Client: The target is protein-tyrosine-phosphatase MKP1 from Arabidopsis thaliana: ECSKVADHIYVGGDAVAKDKSILKNNGITHILNCVGFICPEYFKSDFCYRSLWLQDSPSEDITSILYDVFDYFEDVREQSGRIFVHCCQGVSRSTSLVIAYLMWREGQSFDDAFQYVKSARGIADPNMGFACQLLQCQKRVHA

The starting antibody Fv, numbered sequentially along each chain, is: VH: EVQLVESGGGLVQPGRSLRLSCTASGFTFSRAWMDWVRQAPGKGLEWVAEIRSSKDSYATYYAESVKGRFTISRDDSKSIVYLQMNSLRTEDTALYYCARLFYGDWYMDVWGKGTTVTVSS VL: DIQMTQSPSSVSASVGDRVTITCRASQSVSSYLNWYQQKPGKAPKLLIYYASNLQSGVPSRFSGSGSGTDFTLTISSLQPEDFASYFCQQGYSTPLTFGGGTKVEME

Consultant: Every structure and outcome here reflects how a prediction model sees the interface, rather than a laboratory measurement.

Client: What happens with heavy Arg52→Ser + Asp56→Leu?

Consultant: The predicted effect is negative. In the starting design, heavy Arg52 hydrogen-bonds to the backbone of target Ser45 and Phe47, while heavy Asp56 rests against target Cys48. The mutant cannot be placed reliably on the target. Serine is probably too short to replace arginine's bonds, though either mutation could be responsible. The starting design remains our reference, the best so far.

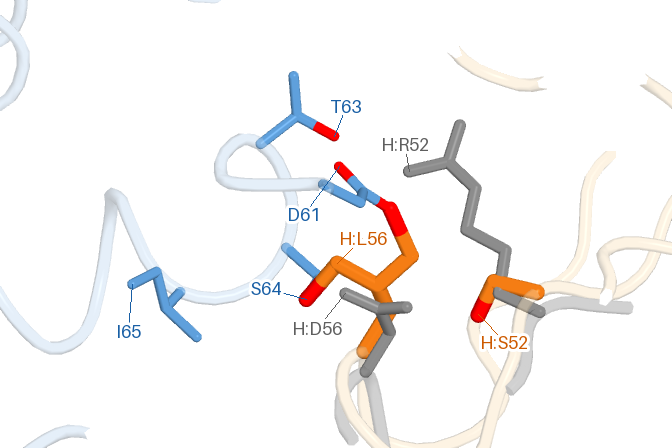
Heavy Arg52→Ser + Asp56→Leu, with the old binder overlaid on the new pose, old side chains in gray, new ones in orange, and target Asp61, Thr63, Ser64 and Ile65 in blue. The close-ups each come from a single predicted structure, whose polar contacts are dashed; the discussion ignores those that don't recur across predictions.

Client: And heavy Asp56→Asn + Asp105→Glu?

Consultant: Predicted affinity falls, so the reference stays. Heavy Asp56 lies against target Cys48, whereas heavy Asp105 has no stable partner. Losing the charge at heavy 56 may matter, but the mutant's position is too uncertain to show why.

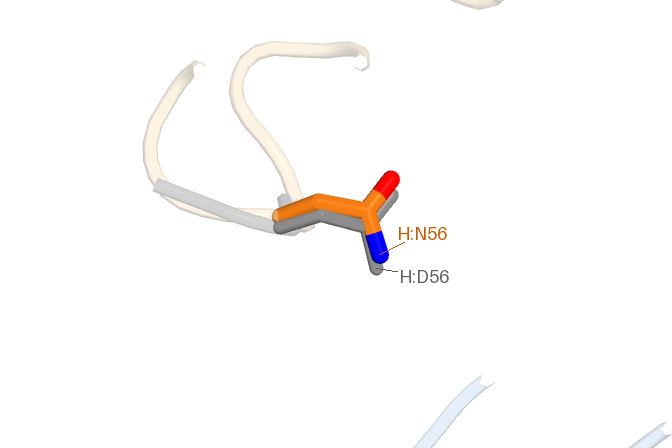
Heavy Asp56→Asn, with the old binder overlaid on the new pose and no target residue near enough to draw.

Client: What about heavy Gly104→Asn + Asp105→Glu?

Consultant: This mutant is predicted to bind more tightly and becomes the reference. In CDR-H3, Gly104 only grazes target Thr29. Asparagine packs against it and hydrogen-bonds to the backbone of target Ser80, while heavy Glu105 makes no lasting contact. A polar side chain reaching these target loops is a plausible explanation, although the mutations are not separated.

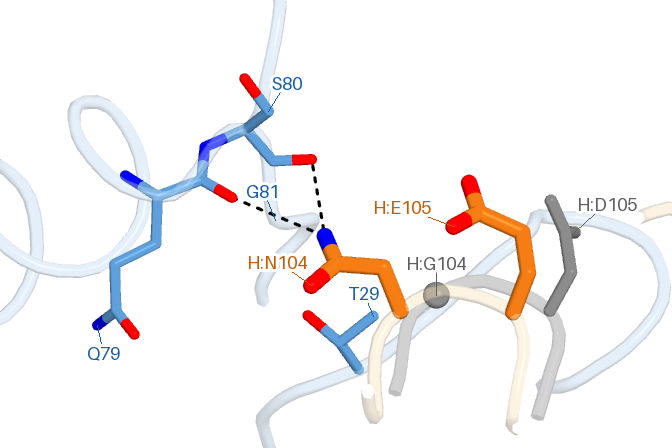
Heavy Gly104→Asn + Asp105→Glu, with target Thr29, Gln79, Ser80 and Gly81.

Client: How does heavy Asn104→Gly + light Tyr32→Trp fare?

Consultant: It is disfavored by the calculation and dropped. In CDR-L1, tryptophan keeps tyrosine's packing and backbone bond with target Lys24 and also reaches target Gly27 and Thr29. Glycine, however, gives up the bond to target Ser80, and the salt bridge from heavy Lys55 to target Asp75 disappears. The larger ring apparently cannot offset these losses.

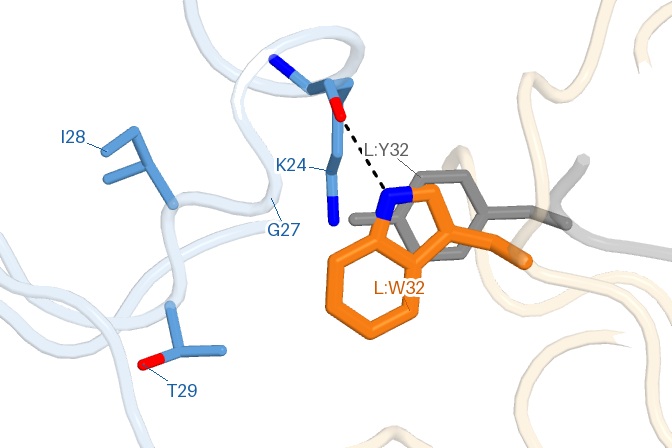
Light Tyr32→Trp, with target Lys24, Gly27, Ile28 and Thr29.

Client: What does heavy Ser53→Asn + Asp56→Glu do?

Consultant: Predicted affinity rises, and both CDR-H2 mutations are kept. Heavy Glu56 packs against target Cys48, a contact that aspartate no longer holds steadily in the reference, so the extra methylene may help with reach. Neither residue at heavy 53 engages the target consistently.

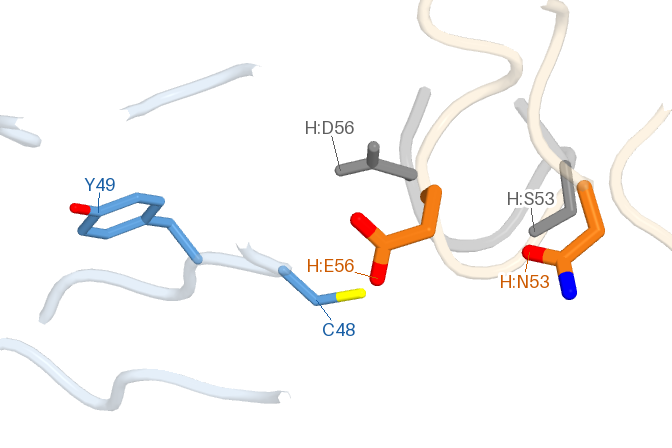
Heavy Ser53→Asn + Asp56→Glu, with target Cys48 and Tyr49.

Client: And heavy Ala32→Ser + Glu56→Asp?

Consultant: The predicted effect is slightly negative, leaving the reference unchanged. Here aspartate reaches target Cys48 just as glutamate does, and heavy 32 in CDR-H1 has no regular partner before or after. The contacts do not explain this small difference.

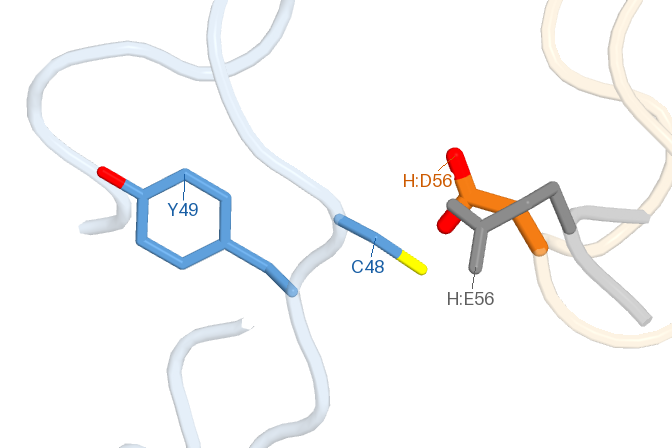
Heavy Glu56→Asp, with target Cys48 and Tyr49.

Client: What about heavy Arg52→Thr + Tyr103→Thr + Asn104→Tyr?

Consultant: That is predicted to be severely damaging and is discarded. In the reference, heavy Arg52 bonds to the target backbone, heavy Tyr103 lies against target Thr29 and His30 and bonds to Gln79, and heavy Asn104 bonds to the backbone of target Gln79 and Ser80. No dependable arrangement emerges for the mutant. Threonine probably lacks both arginine's reach and tyrosine's broad surface, but the blame cannot be divided.

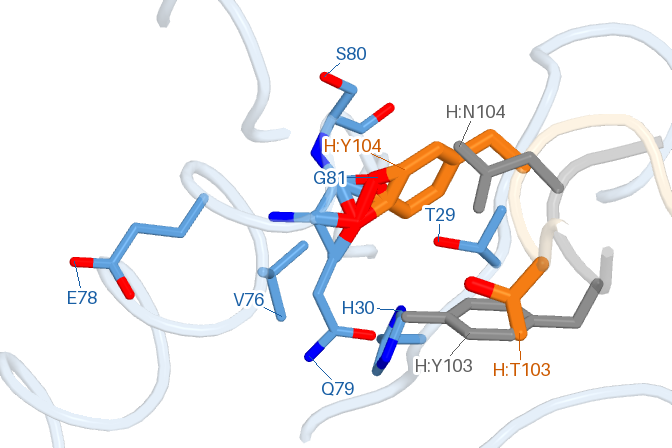
Heavy Tyr103→Thr + Asn104→Tyr, with target residues including Thr29, His30, Gln79 and Ser80.

Client: What does heavy Asn53→Ser do alone?

Consultant: The mutant is predicted to bind more weakly, so asparagine stays. Neither side chain holds the target, yet heavy Arg52 loses its bond to the backbone of target Phe47, and heavy Tyr61 its bond to that of target Lys44. New contacts with target Ser45 and Ser21 seem not to compensate. Heavy Asn53 may help indirectly by shaping CDR-H2.

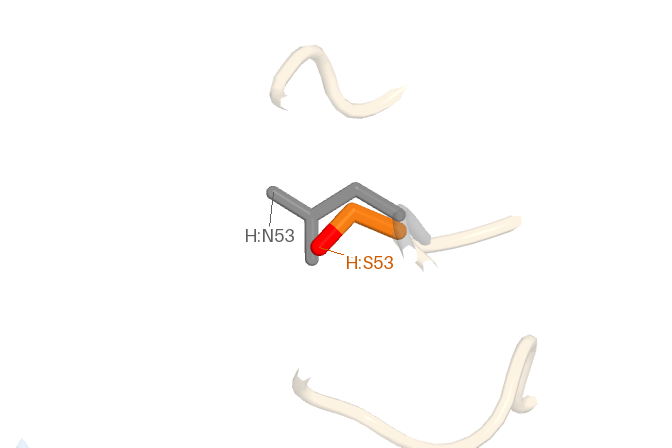
Heavy Asn53→Ser, with no target residue close enough to show.

Client: How about heavy Arg31→Gly + Ala32→Ser + Ser54→Lys + Ala59→Tyr?

Consultant: The set is slightly favored by the calculation and enters the reference. Only heavy Tyr59 gains a steady contact, packing against target Lys44 and hydrogen-bonding to it where alanine did neither. Heavy Arg52 also gains a bond to that lysine's backbone. Tyrosine suits lysine, offering a ring for its hydrocarbon stem and a hydroxyl for its tip, though the other mutations may contribute.

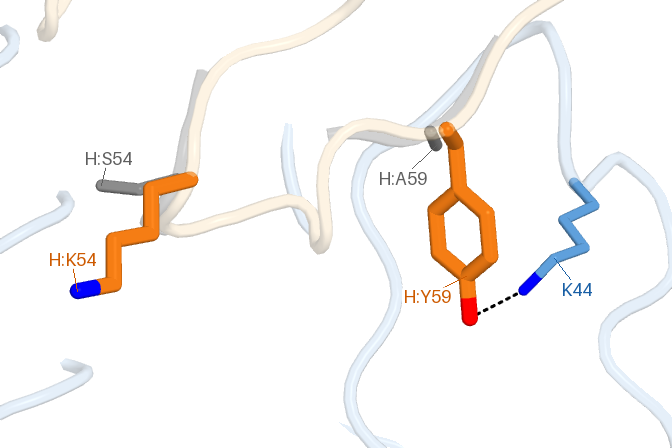
Heavy Ser54→Lys + Ala59→Tyr, with target Lys44.

Client: And heavy Asn104→His + light Tyr50→Trp?

Consultant: The pair is predicted to be tolerated, with no real change, and is not adopted. Histidine keeps the packing against target Thr29 and the bond to the Gln79 backbone, but trades the bond to target Ser80 for packing. Light Trp50 in CDR-L2 merely brushes target Lys24. It looks like an even exchange.

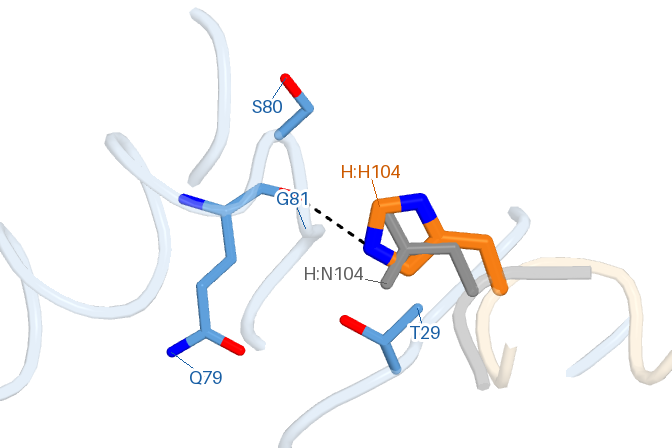
Heavy Asn104→His, with target Thr29, Gln79, Ser80 and Gly81.

Client: What about heavy Ser57→Tyr + heavy Asn104→His + light Thr94→Trp?

Consultant: Predicted affinity falls sharply, and the reference holds. Heavy Tyr57 gains packing against target Arg50, and heavy His104 lies against target Thr29, Gln79 and Ser80. In CDR-L3, Trp94 keeps its backbone bond to target Asp46 but loses the one from threonine's hydroxyl. Heavy Tyr59 also stops packing against target Lys44. Replacing a small donor beside a carboxylate with a bulky ring may be the main cost.

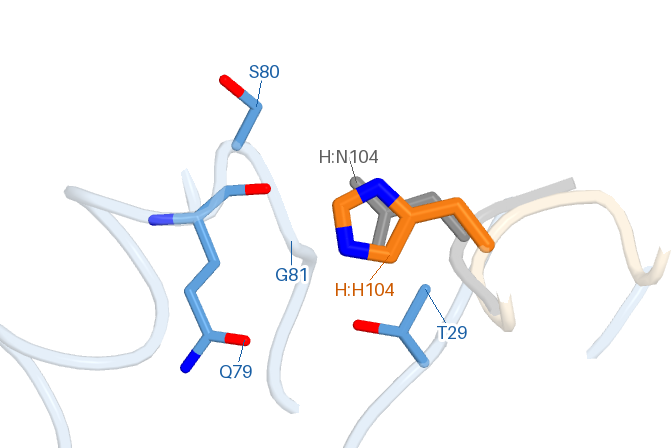
Heavy Asn104→His in this mutant, beside target Thr29, Gln79, Ser80 and Gly81.

Client: How does heavy Lys54→Ser + Glu56→Tyr come out?

Consultant: It is strongly disfavored by the calculation and set aside. Heavy Lys54 has no firm target contact to lose, while heavy Glu56 sits against target Cys48. Tyrosine might be too bulky there, or the acid may be needed, but the mutant has no trustworthy docking to inspect.

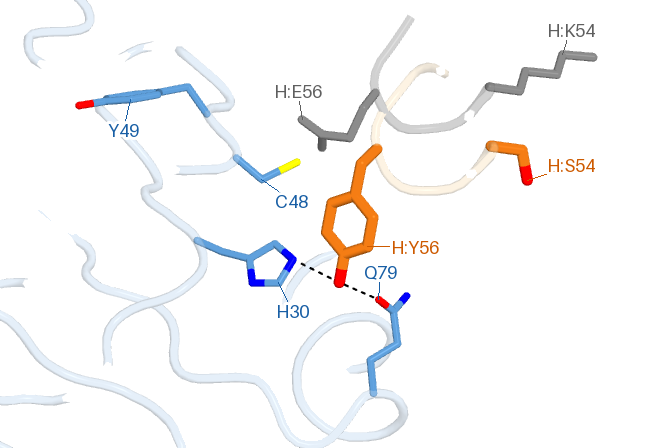
Heavy Lys54→Ser + Glu56→Tyr, with target His30, Cys48, Tyr49 and Gln79.

Client: And heavy Ser57→Tyr + heavy Asn104→His + light Leu96→Phe?

Consultant: Predicted affinity is about level, so the reference stays. Heavy Tyr57 again meets target Arg50, heavy His104 repeats its contacts, and light 96 stays unengaged. The same heavy mutations accompanied light Thr94→Trp, which points to that tryptophan as the likely cause of the earlier drop.

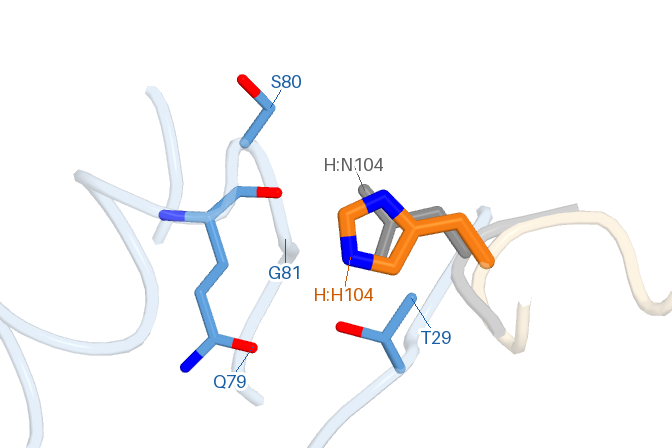
Heavy Asn104→His, shown among target Thr29, Gln79, Ser80 and Gly81.

Client: What happens with heavy Lys54→Ser + Glu105→Tyr?

Consultant: This mutant is predicted to bind far more weakly and is not kept. Neither position has a persistent target contact, before or after. Heavy Arg52 loses its bond to target Lys44, and heavy Tyr103 shifts its packing from target Cys48 to Thr29 and Gln79. That hardly explains so large a loss; altered loop shape or charge might.

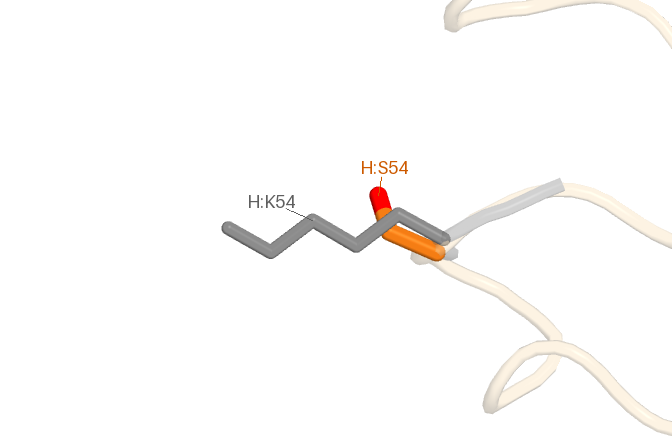
Heavy Lys54→Ser, with no target residue within drawing distance.

Client: What about heavy Ser57→Tyr + heavy Tyr61→Trp + heavy Glu64→Asp + heavy Asn104→His + light Asn53→Glu?

Consultant: The combination is predicted to be advantageous and becomes the reference. Heavy Tyr57 hydrogen-bonds to target Arg50, which serine did not engage. In the heavy framework, Trp61 covers target Lys44 and Ser45, where tyrosine covered only Ser45. Heavy His104 packs against target Thr29 and Ser80, while heavy Asp64 and light Glu53 find no steady partner. Since heavy Tyr57 and His104 brought no net gain earlier, the broader ring at heavy 61 is a reasonable candidate, but no mutant isolates it.

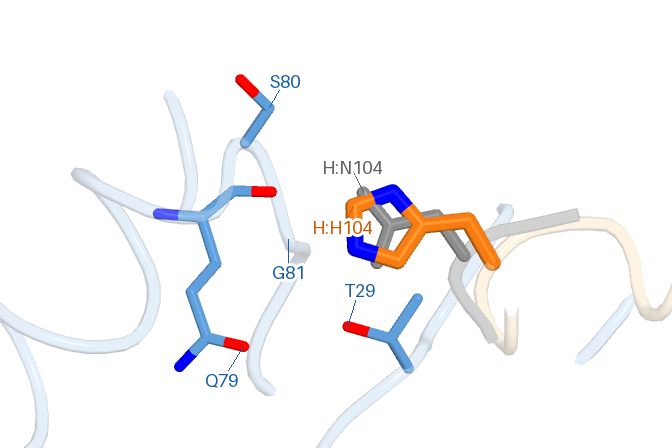
Heavy Asn104→His, alongside target Thr29, Gln79, Ser80 and Gly81.

Client: And heavy Trp33→Leu + Arg52→Trp?

Consultant: The predicted effect is strongly negative, so both originals stay. Heavy Trp33 normally rests on target Cys48, and heavy Arg52 bonds to the backbone of target Lys44, Ser45 and Phe47. The mutant finds no convincing orientation. Leucine offers less surface, and tryptophan presumably cannot reproduce arginine's fan of hydrogen-bond donors.

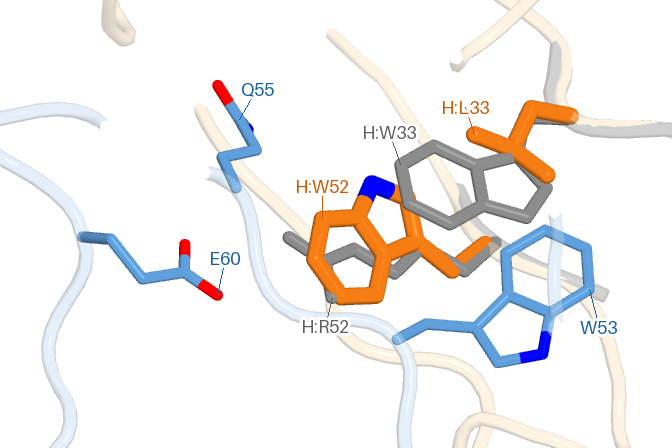
Heavy Trp33→Leu + Arg52→Trp, with the old binder overlaid on the new pose near target Trp53, Gln55 and Glu60.

Client: What does light Ser28→Asp do?

Consultant: Predicted affinity is essentially unchanged, and serine stays. Neither residue at this CDR-L1 position holds the target, so the added charge probably has no partner.

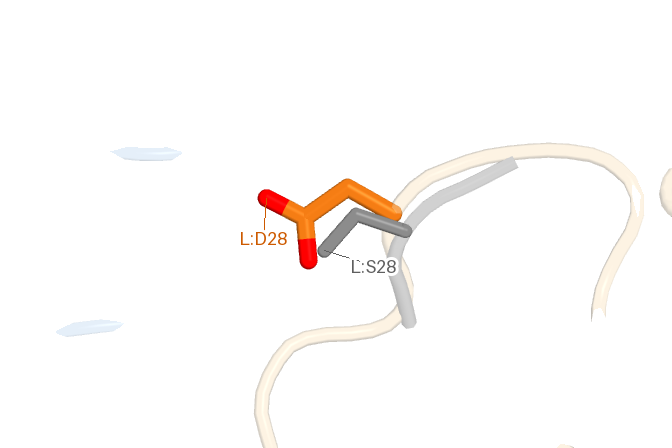
Light Ser28→Asp, with no target residue near enough to appear.

Client: Which design is best overall?

Consultant: The current reference, which has a confidently modelled interface and is predicted to bind far more tightly than the start: VH: EVQLVESGGGLVQPGRSLRLSCTASGFTFSGSWMDWVRQAPGKGLEWVAEIRNKKEYYYTWYADSVKGRFTISRDDSKSIVYLQMNSLRTEDTALYYCARLFYHEWYMDVWGKGTTVTVSS VL: DIQMTQSPSSVSASVGDRVTITCRASQSVSSYLNWYQQKPGKAPKLLIYYASELQSGVPSRFSGSGSGTDFTLTISSLQPEDFASYFCQQGYSTPLTFGGGTKVEME

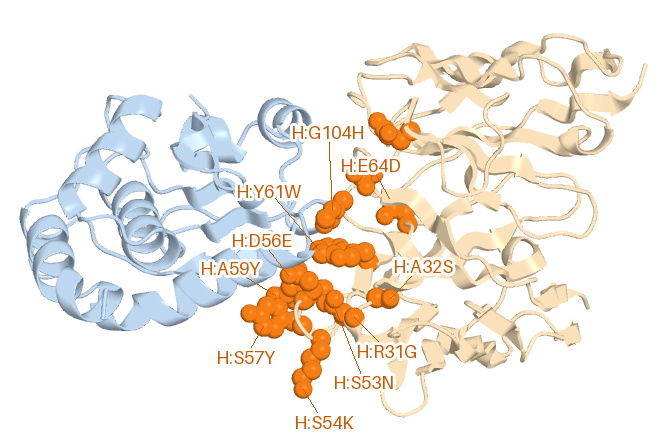
The whole final complex, with the target pale blue, the binder pale orange and side chains that differ from the start as orange spheres.

Client: So what does this target want from a binder?

Consultant: The predictions favor a close grip on target Lys44 through Cys48. That means arginine at heavy 52 to bond to the backbone, a small hydroxyl side chain at light 94 for target Asp46, and an acid at heavy 56 beside target Cys48. Aromatic rings surround these: heavy Trp33, Tyr59, Trp61 and Trp106.

Around target Thr29, His30, Gln79 and Ser80, they favor tyrosine at heavy 103 and a side chain that both packs and hydrogen-bonds, asparagine or histidine, at heavy 104. Heavy Lys55 pairs with target Asp75, and heavy Tyr57 with target Arg50. Light Tyr32 and Tyr92 lie against the target helix bearing Lys20, Lys24 and Asn25, to which light Ser30 and Ser93 add hydrogen bonds.

The predictions disfavor mutants that replace heavy Arg52, remove the acid at heavy 56 or put tryptophan at light 94, though each comes with other mutations. They also argue against treating positions without contacts as free to change: heavy Asn53→Ser lowers predicted affinity alone, and heavy Lys54→Ser + Glu105→Tyr lowers it greatly.